A nanobody against pyridoxamine 5'-phosphate oxidase

Target, pyridoxamine 5'-phosphate oxidase from Actinomycetes: MALSVAEREQFLAEPHIGALSVTERPDRAPLTVPLWYQYTPGGELWVRTAPGSRKMKAIDAAGRFGLLAQRATPTVRYVSVEGPVTRTEPDTPERAREMAARYLPEEKVDGYLEFERTQMAEHIVVFLRPEHWLSLDMGTV

Starting nanobody (VHH): QLQLVESGGGLVQAGGSMRLSCAASRNSFLSYMGWHRQAPGKQRELVAKIEDDEISYADSVKGRFTISRDNTKNTVYLQMNSLKVEDTAVYYCAAFDIGLYSLYWGQGTQVTVSS

A model of the two together, with the target as the first chain:
């Protein structure tokens, strides 16, 4: 019921809402928050976030984070990865659009990108090398 | 669909106070919640926001306005103190729901500050 390498990579490439996890304090459970992520099979996973955010401060201090993607249909399935941050880069219009188009209906992408550009904090792009994988398909329930 | 309903607007004298509320119609993953306003003949502008648990304000309202939220009621508030005539506008609530993949706007509530 563990996924093959191809299956787990294909699942992570789908636009699931990710659950990010990152150690914030050694005496506390990890900080866990939802976010959008991008992944291409064989490559690195990346996220966009504000550099001043609580999650980004924790990522900077820890040097690594985890991400869980899951679904309930057609079968119950999850894929979890964790690994080191390999680099951070300034955001670009191209990366912002790539992420928005992955999750939003086509007709909403332009409006969202304009709102993000004008009303939200500036972003950076943070890359993770998938080092450790967990995966399971539990079948139909 | 998520609906945002603003309330609390109206007429107030300069120097007065007013509290706006914005209630979300259901529990959601709101990564952005904010108040915006549009004065007659002006573009809509940010007033105050909560983004990834970080609060920020437009310079024109710092020290006078306070944004807050009550997660048990899915409601965001704008406490407006020391109101000025230039604060007269329609105030809109905006929220981004990461779980529904959408940006939502309320219908707006009029705030009028008289001298």
């Amino acid at each position: 019921m563990a996924l093959s390498v191809a299956e787990r990579e294909q699942f992570l490439a789908e636009p699931h809402i990710g659950a990010l996890s990152v150690t914030e304090r050694p005496d506390r459970a990890p900080l866990t928050v939802p976010l959008w992520y991008q992944y291409t099979p064989g490559g690195e996973l990346w996220v966009r976030t504000a550099p001043g955010s609580r999650k980004m401060k924790a990522i900077d201090a820890a040097g690594r984070f985890g991400l869980l993607a899951q679904r309930a249909t057609p079968t119950v399935r999850y894929v979890s990865v964790e690994g080191p941050v390999t680099r951070t880069e300034p955001d670009t219009p191209e990366r912002a659009r790539e992420m928005a188009a992955r999750y939003l209906p086509e007709e909403k992408v332009d409006g969202y990108l304009e709102f993000e550009r004008t009303q939200m904090a500036e972003h950076i792009v943070v890359f993770l090398r998938p080092e450790h994988w967990l995966s399971l398909d539990m079948g139909t329930v | 669909q998520l609906q945002l309903v603003e309330s609390g607007g109206g007429l107030v004298q300069a120097g007065g106070s007013m509290r706006l509320s914005c209630a979300a119609s259901r529990n959601s993953f709101l990564s952005y919640m904010g108040w915006h306003r549009q004065a007659p003949g002006k573009q809509r502008e940010l007033v105050a926001k909560i983004e990834d648990d970080e609060i920020s304000y437009a310079d024109s309202v710092k020290g006078r306005f306070t944004i807050s939220r009550d997660n048990t009621k899915n409601t965001v508030y704008l406490q407006m103190n020391s109101l000025k005539v230039e604060d007269t506008a329609v105030y809109y609530c905006a929220a981004f729901d990461i779980g529904l993949y959408s940006l939502y706007w309320g219908q707006g509530t009029q705030v009028t500050v008289s001298s």

The site on the target combines nonpolar and charged surfaces. Its nonpolar residues include P34 and L35 on a strand, I17, W36 and M120 in loops, and Y103, Y112 and F115 in helices. The stretch from G52 to K55 is polar and basic, and another, from Q119 to H123, runs out of a helix into a loop.

All structures and binding outcomes here are computed predictions, not measurements. Residues are numbered sequentially along each chain, without an antibody numbering scheme. Each variant is made from the baseline, the best design so far, and compared with it.

1. With E51V in CDR2, the predicted affinity of the binder for the target falls. The glutamate lies against target M120 and A121 and forms a hydrogen bond with the A121 backbone. Valine is shorter and its side chain cannot make that bond, which may account for the loss, although the variant cannot be placed reliably on the target. The baseline keeps E51.

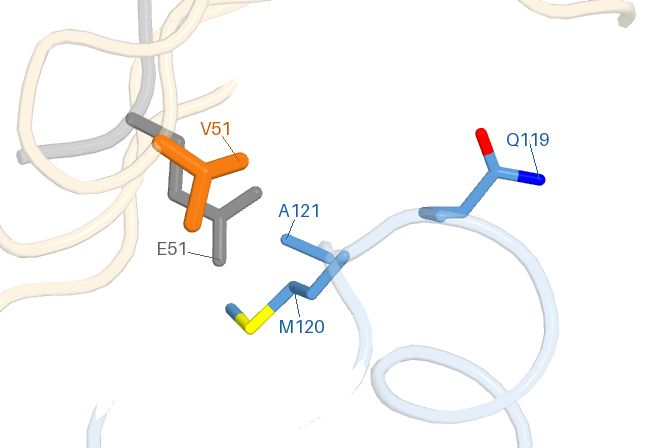
E51V is shown with the old side chain in gray, the new one in orange, and target Q119, M120 and A121 in blue. In every panel, a dashed line is a polar contact in that particular model; the text follows the consensus of the predictions, so the two can differ.

2. Introduced into CDR2, D52K gives a modelled affinity that is compromised. The aspartate forms a salt bridge with target K55, and the mutation would put one positive charge beside another. Repulsion is a reasonable inference, though the model settles on no clear binding arrangement. D52 stays.

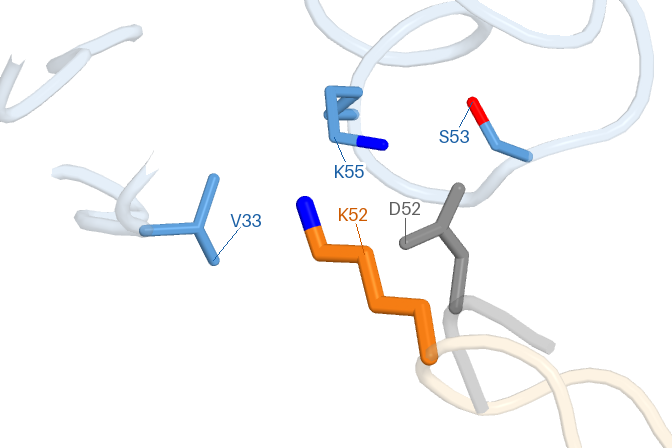
D52K is laid onto the earlier design's pose, beside target V33, S53 and K55.

3. In this model, Y32V in CDR1 appears to leave the binder worse at binding the target. The tyrosine rests against target F115 and M120, both good partners for a broad aromatic ring. Valine is hydrophobic but probably too short to reach them, though its own contacts are uncertain. The mutation is dropped.

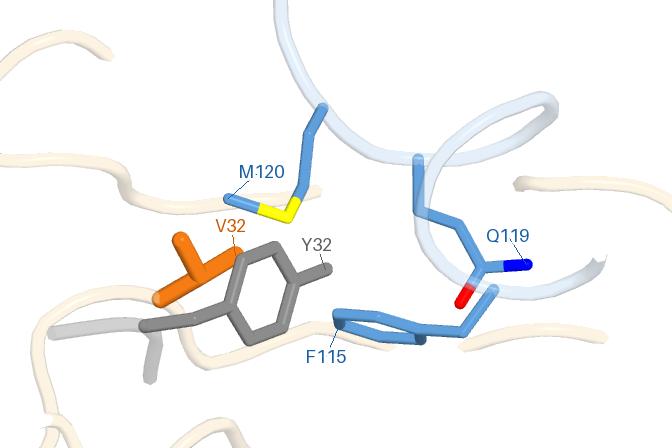
Y32V is shown with target F115, Q119 and M120.

4. Once E54V is in CDR2, affinity is expected to be higher. The glutamate only grazes target G52, S53, R54 and K57, forming no salt bridge despite the basic neighbours. Valine sits against G52 and S53, which suggests that a compact side chain fits this loop better. Contacts also appear elsewhere: binder F29 meets target P34, binder D53 meets target S53, and binder E51 gains a hydrogen bond to target H123. E54V enters the baseline.

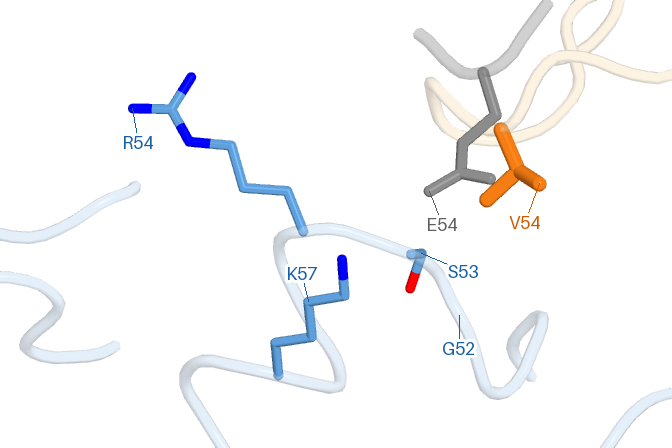
E54V is shown with target G52, S53, R54 and K57.

5. Variant G99D, in CDR3, is predicted to be affinity-preserving. The glycine has no persistent contact with the target, and the aspartate only brushes target I17, whose nonpolar side chain offers a carboxylate no partner. The baseline keeps G99.

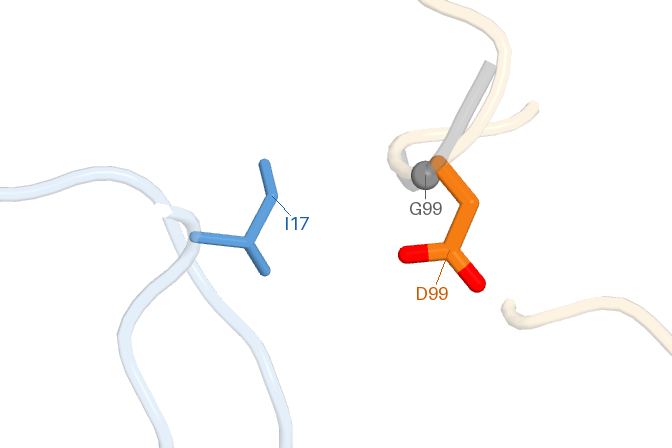
G99D is shown with target I17.

6. With D52Y in CDR2, the binder is predicted to perform like the baseline. The salt bridge to target K55 goes, but tyrosine lies against target V33 and K55 and forms a hydrogen bond with the backbone of target P34. Binder V54 also loses touch with target G52. The gains and losses seem to cancel, so this position can apparently do without a negative charge if other contacts replace it. D52 is retained.

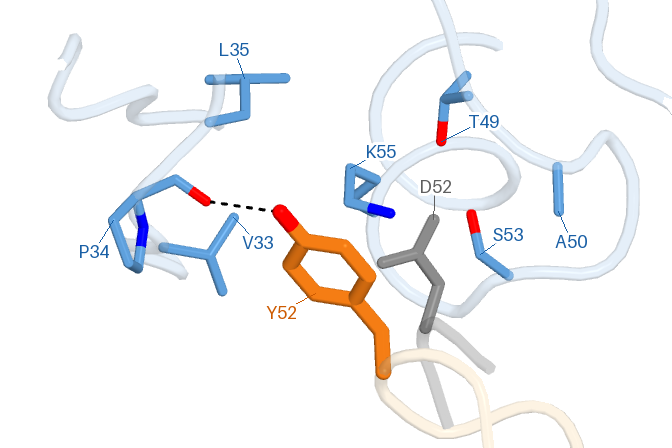
D52Y is shown among target residues including V33, P34 and K55.

7. With D53Q in CDR2, predicted affinity falls sharply. The aspartate fits against target S53 and R54 and is hydrogen-bonded to the R54 backbone. Glutamine is longer and neutral, so it may both misplace that bond and give up an attraction to this basic stretch. No dependable model of the complex emerges to separate these effects. The baseline keeps D53.

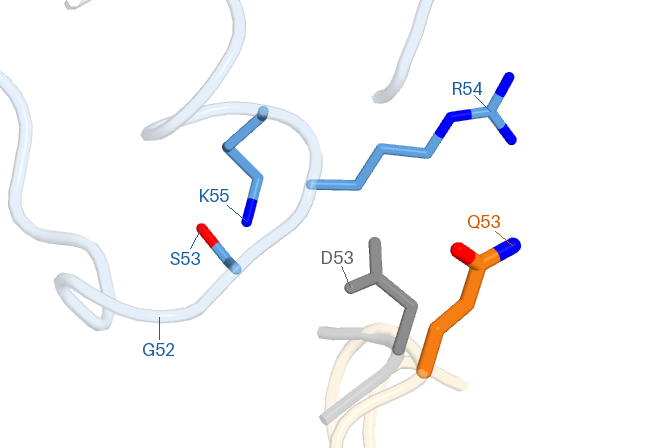
D53Q is shown with target G52, S53, R54 and K55.

8. Introduced into CDR2, V54H gives a computed affinity that is severely compromised. Valine lies close against target G52 and S53, whereas the histidine variant has no well-defined placement. Both glutamate and histidine rank below valine here, so the loop seems to prefer a small nonpolar neighbour to a larger polar one. V54 stays.

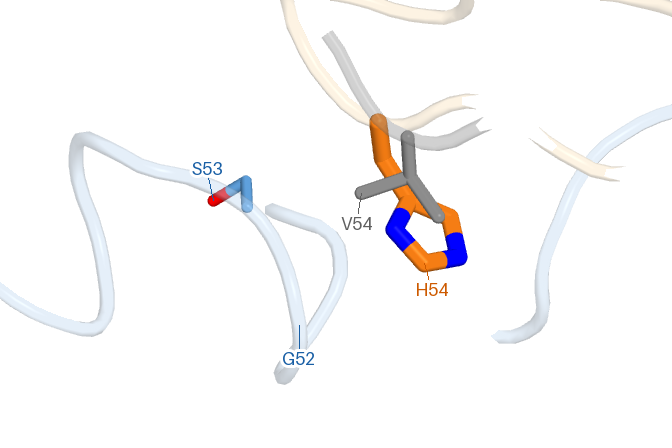
V54H is shown with target G52 and S53.

9. In this model, L30F in CDR1 appears to leave the binder better at binding the target. Neither leucine nor phenylalanine touches the target consistently, so the contacts do not explain the gain. The larger ring could support the shape of CDR1, but that is conjecture. L30F joins E54V in the baseline.

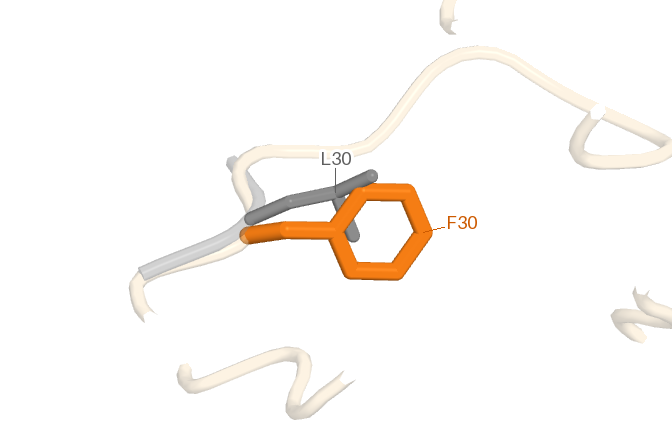
L30F is shown with no target residue close enough to draw.

10. Once Y101L is in CDR3, affinity is expected to be essentially unchanged. The tyrosine contacts target I17, W36 and Y103, and leucine keeps the contacts with W36 and Y103. A sizeable hydrophobic side chain seems sufficient against these aromatic residues, with no need for a ring or hydroxyl. The baseline retains Y101.

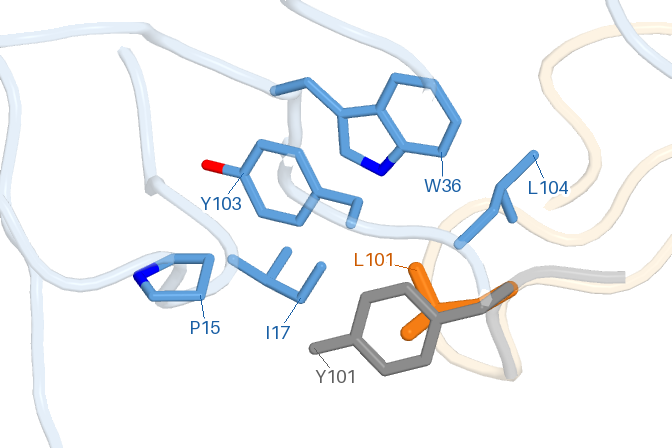
Y101L is shown among target residues including I17, W36 and Y103.

11. Variant M33V, in CDR1, is classed by the prediction as affinity-preserving. Neither side chain has a lasting contact with the target, and the binder appears to accommodate the smaller, branched residue. The mutation is not carried forward.

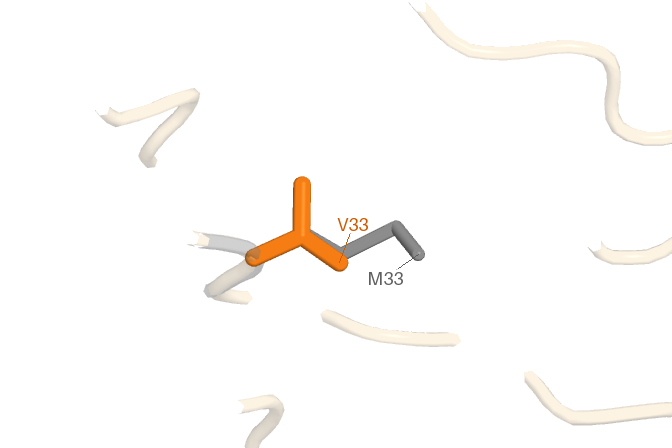
M33V is shown with no target residue near enough to include.

12. With D97A in CDR3, the binder is predicted to outperform the baseline. Neither residue engages the target steadily, and binder Y101 loses its contact with target W36, so the contacts leave the improvement unexplained. Removing a charge between binder F96 and I98, both of which face nonpolar target residues, may help the loop settle. D97A is added to the baseline.

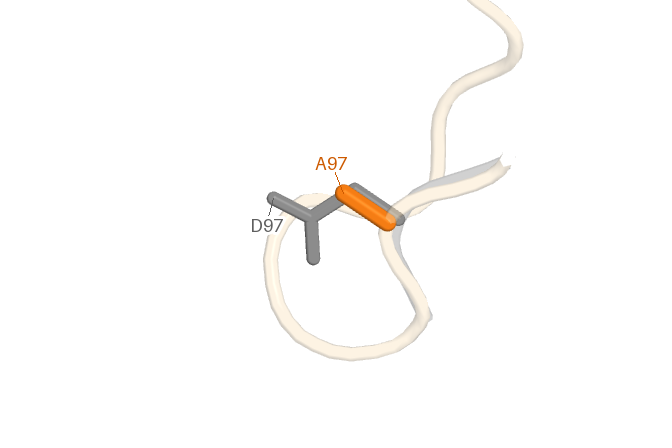
D97A is shown with no target residue within drawing range.

13. With K49E in CDR2, the modelled affinity drops steeply. The lysine donates a hydrogen bond to the backbone of target Q119. Glutamate instead lies against target M120 and bonds to the A121 backbone, while binder E51 loses its own bond to A121 and rests against target H123. New backbone hydrogen bonds from binder R44 and L46 to target Q119 do not compensate. Plausibly, the two glutamates repel each other and compete for the same backbone site. K49 stays.

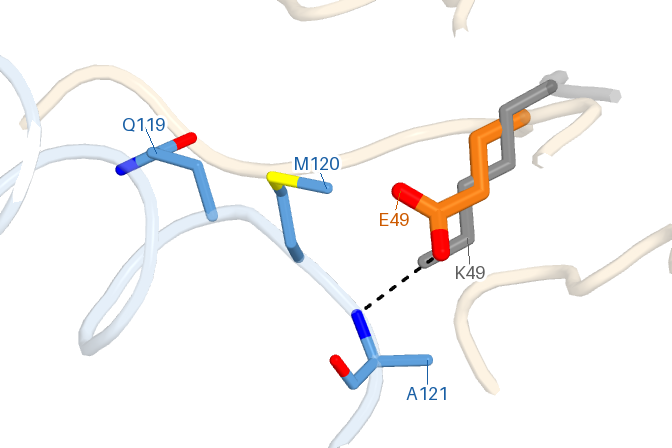
K49E is shown with target Q119, M120 and A121.

14. Introduced into CDR3, I98D leaves predicted affinity badly compromised. Isoleucine covers target P34, L35 and W36, whereas aspartate only skims target I17 and P34. The likely cost is lost hydrophobic packing, together with a charge that is hard to bury. CDR2 is affected too: binder E51 loses its hydrogen bond to target H123, and binder D53 loses its contact with target S53 and its bond to the target R54 backbone. I98 is retained.

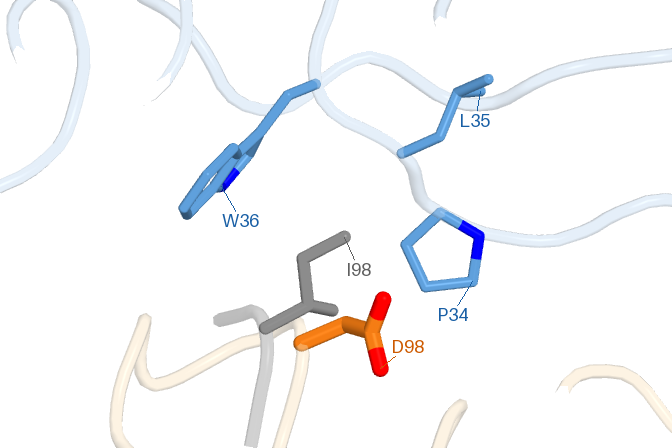
I98D is shown with target P34, L35 and W36.

15. In this model, G99D in CDR3, made on the current baseline, appears to leave the binder far better at binding the target. Glycine and aspartate both only graze target I17, although binder F29 now lies against it, a small change that hardly explains so large a gain. The same mutation is neutral in variant 5, which lacks L30F and D97A. An acid at binder position 99 may help only once the nearby D97 is gone, but no variant separates that from an effect of L30F. G99D enters the baseline.

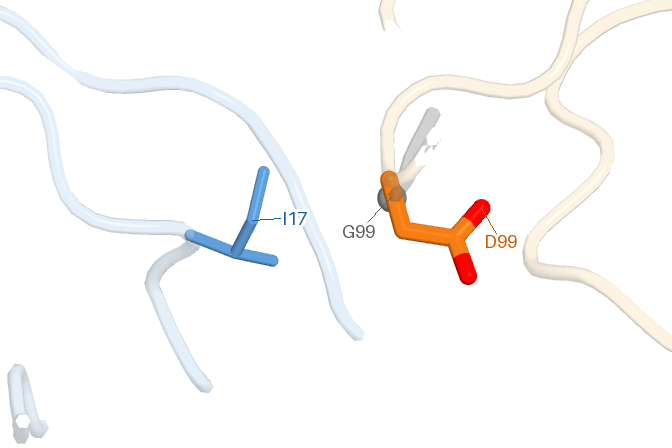
G99D is shown beside target I17.

The best design overall carries L30F, E54V, D97A and G99D. Its predicted binding is far better than that of the starting design, and its interface is modelled with confidence.

Final sequence: QLQLVESGGGLVQAGGSMRLSCAASRNSFFSYMGWHRQAPGKQRELVAKIEDDVISYADSVKGRFTISRDNTKNTVYLQMNSLKVEDTAVYYCAAFAIDLYSLYWGQGTQVTVSS

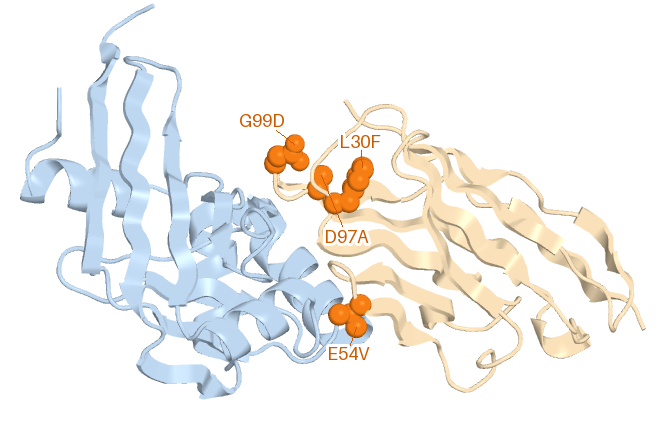
The whole final complex is shown with the target in pale blue, the binder in pale orange, and the side chains that differ from the start as orange spheres.

The predictions favor a binder that covers the target's nonpolar surfaces with substantial hydrophobic side chains. The clearest cases are binder I98 on target P34, L35 and W36, and binder Y32 on target F115 and M120. At binder position 101, either tyrosine or leucine serves. Binder H36, L103 and W105 also surround target F115, binder F96 meets target W36 and Y112, binder F29 meets target I17 and P34, and binder S102 bonds to target K108, though no variant tests these positions.

In CDR2, the predictions favor polar side chains matched to the target's backbone: binder K49 for target Q119, binder E51 for target A121, and binder D53 for target R54. Beside target K55, binder position 52 accepts aspartate or tyrosine, and binder position 54 does best with a compact valine. At the margins of the interface, the favored binder combination is F30, A97 and D99, with the benefit of D99 seen only alongside the other two.

The predictions argue against reversing the binder's charge at 49 or 52, reducing 32 or 51 to valine, putting glutamine at 53 or a larger polar residue at 54, and placing an acid at 98 against the target's hydrophobic patch.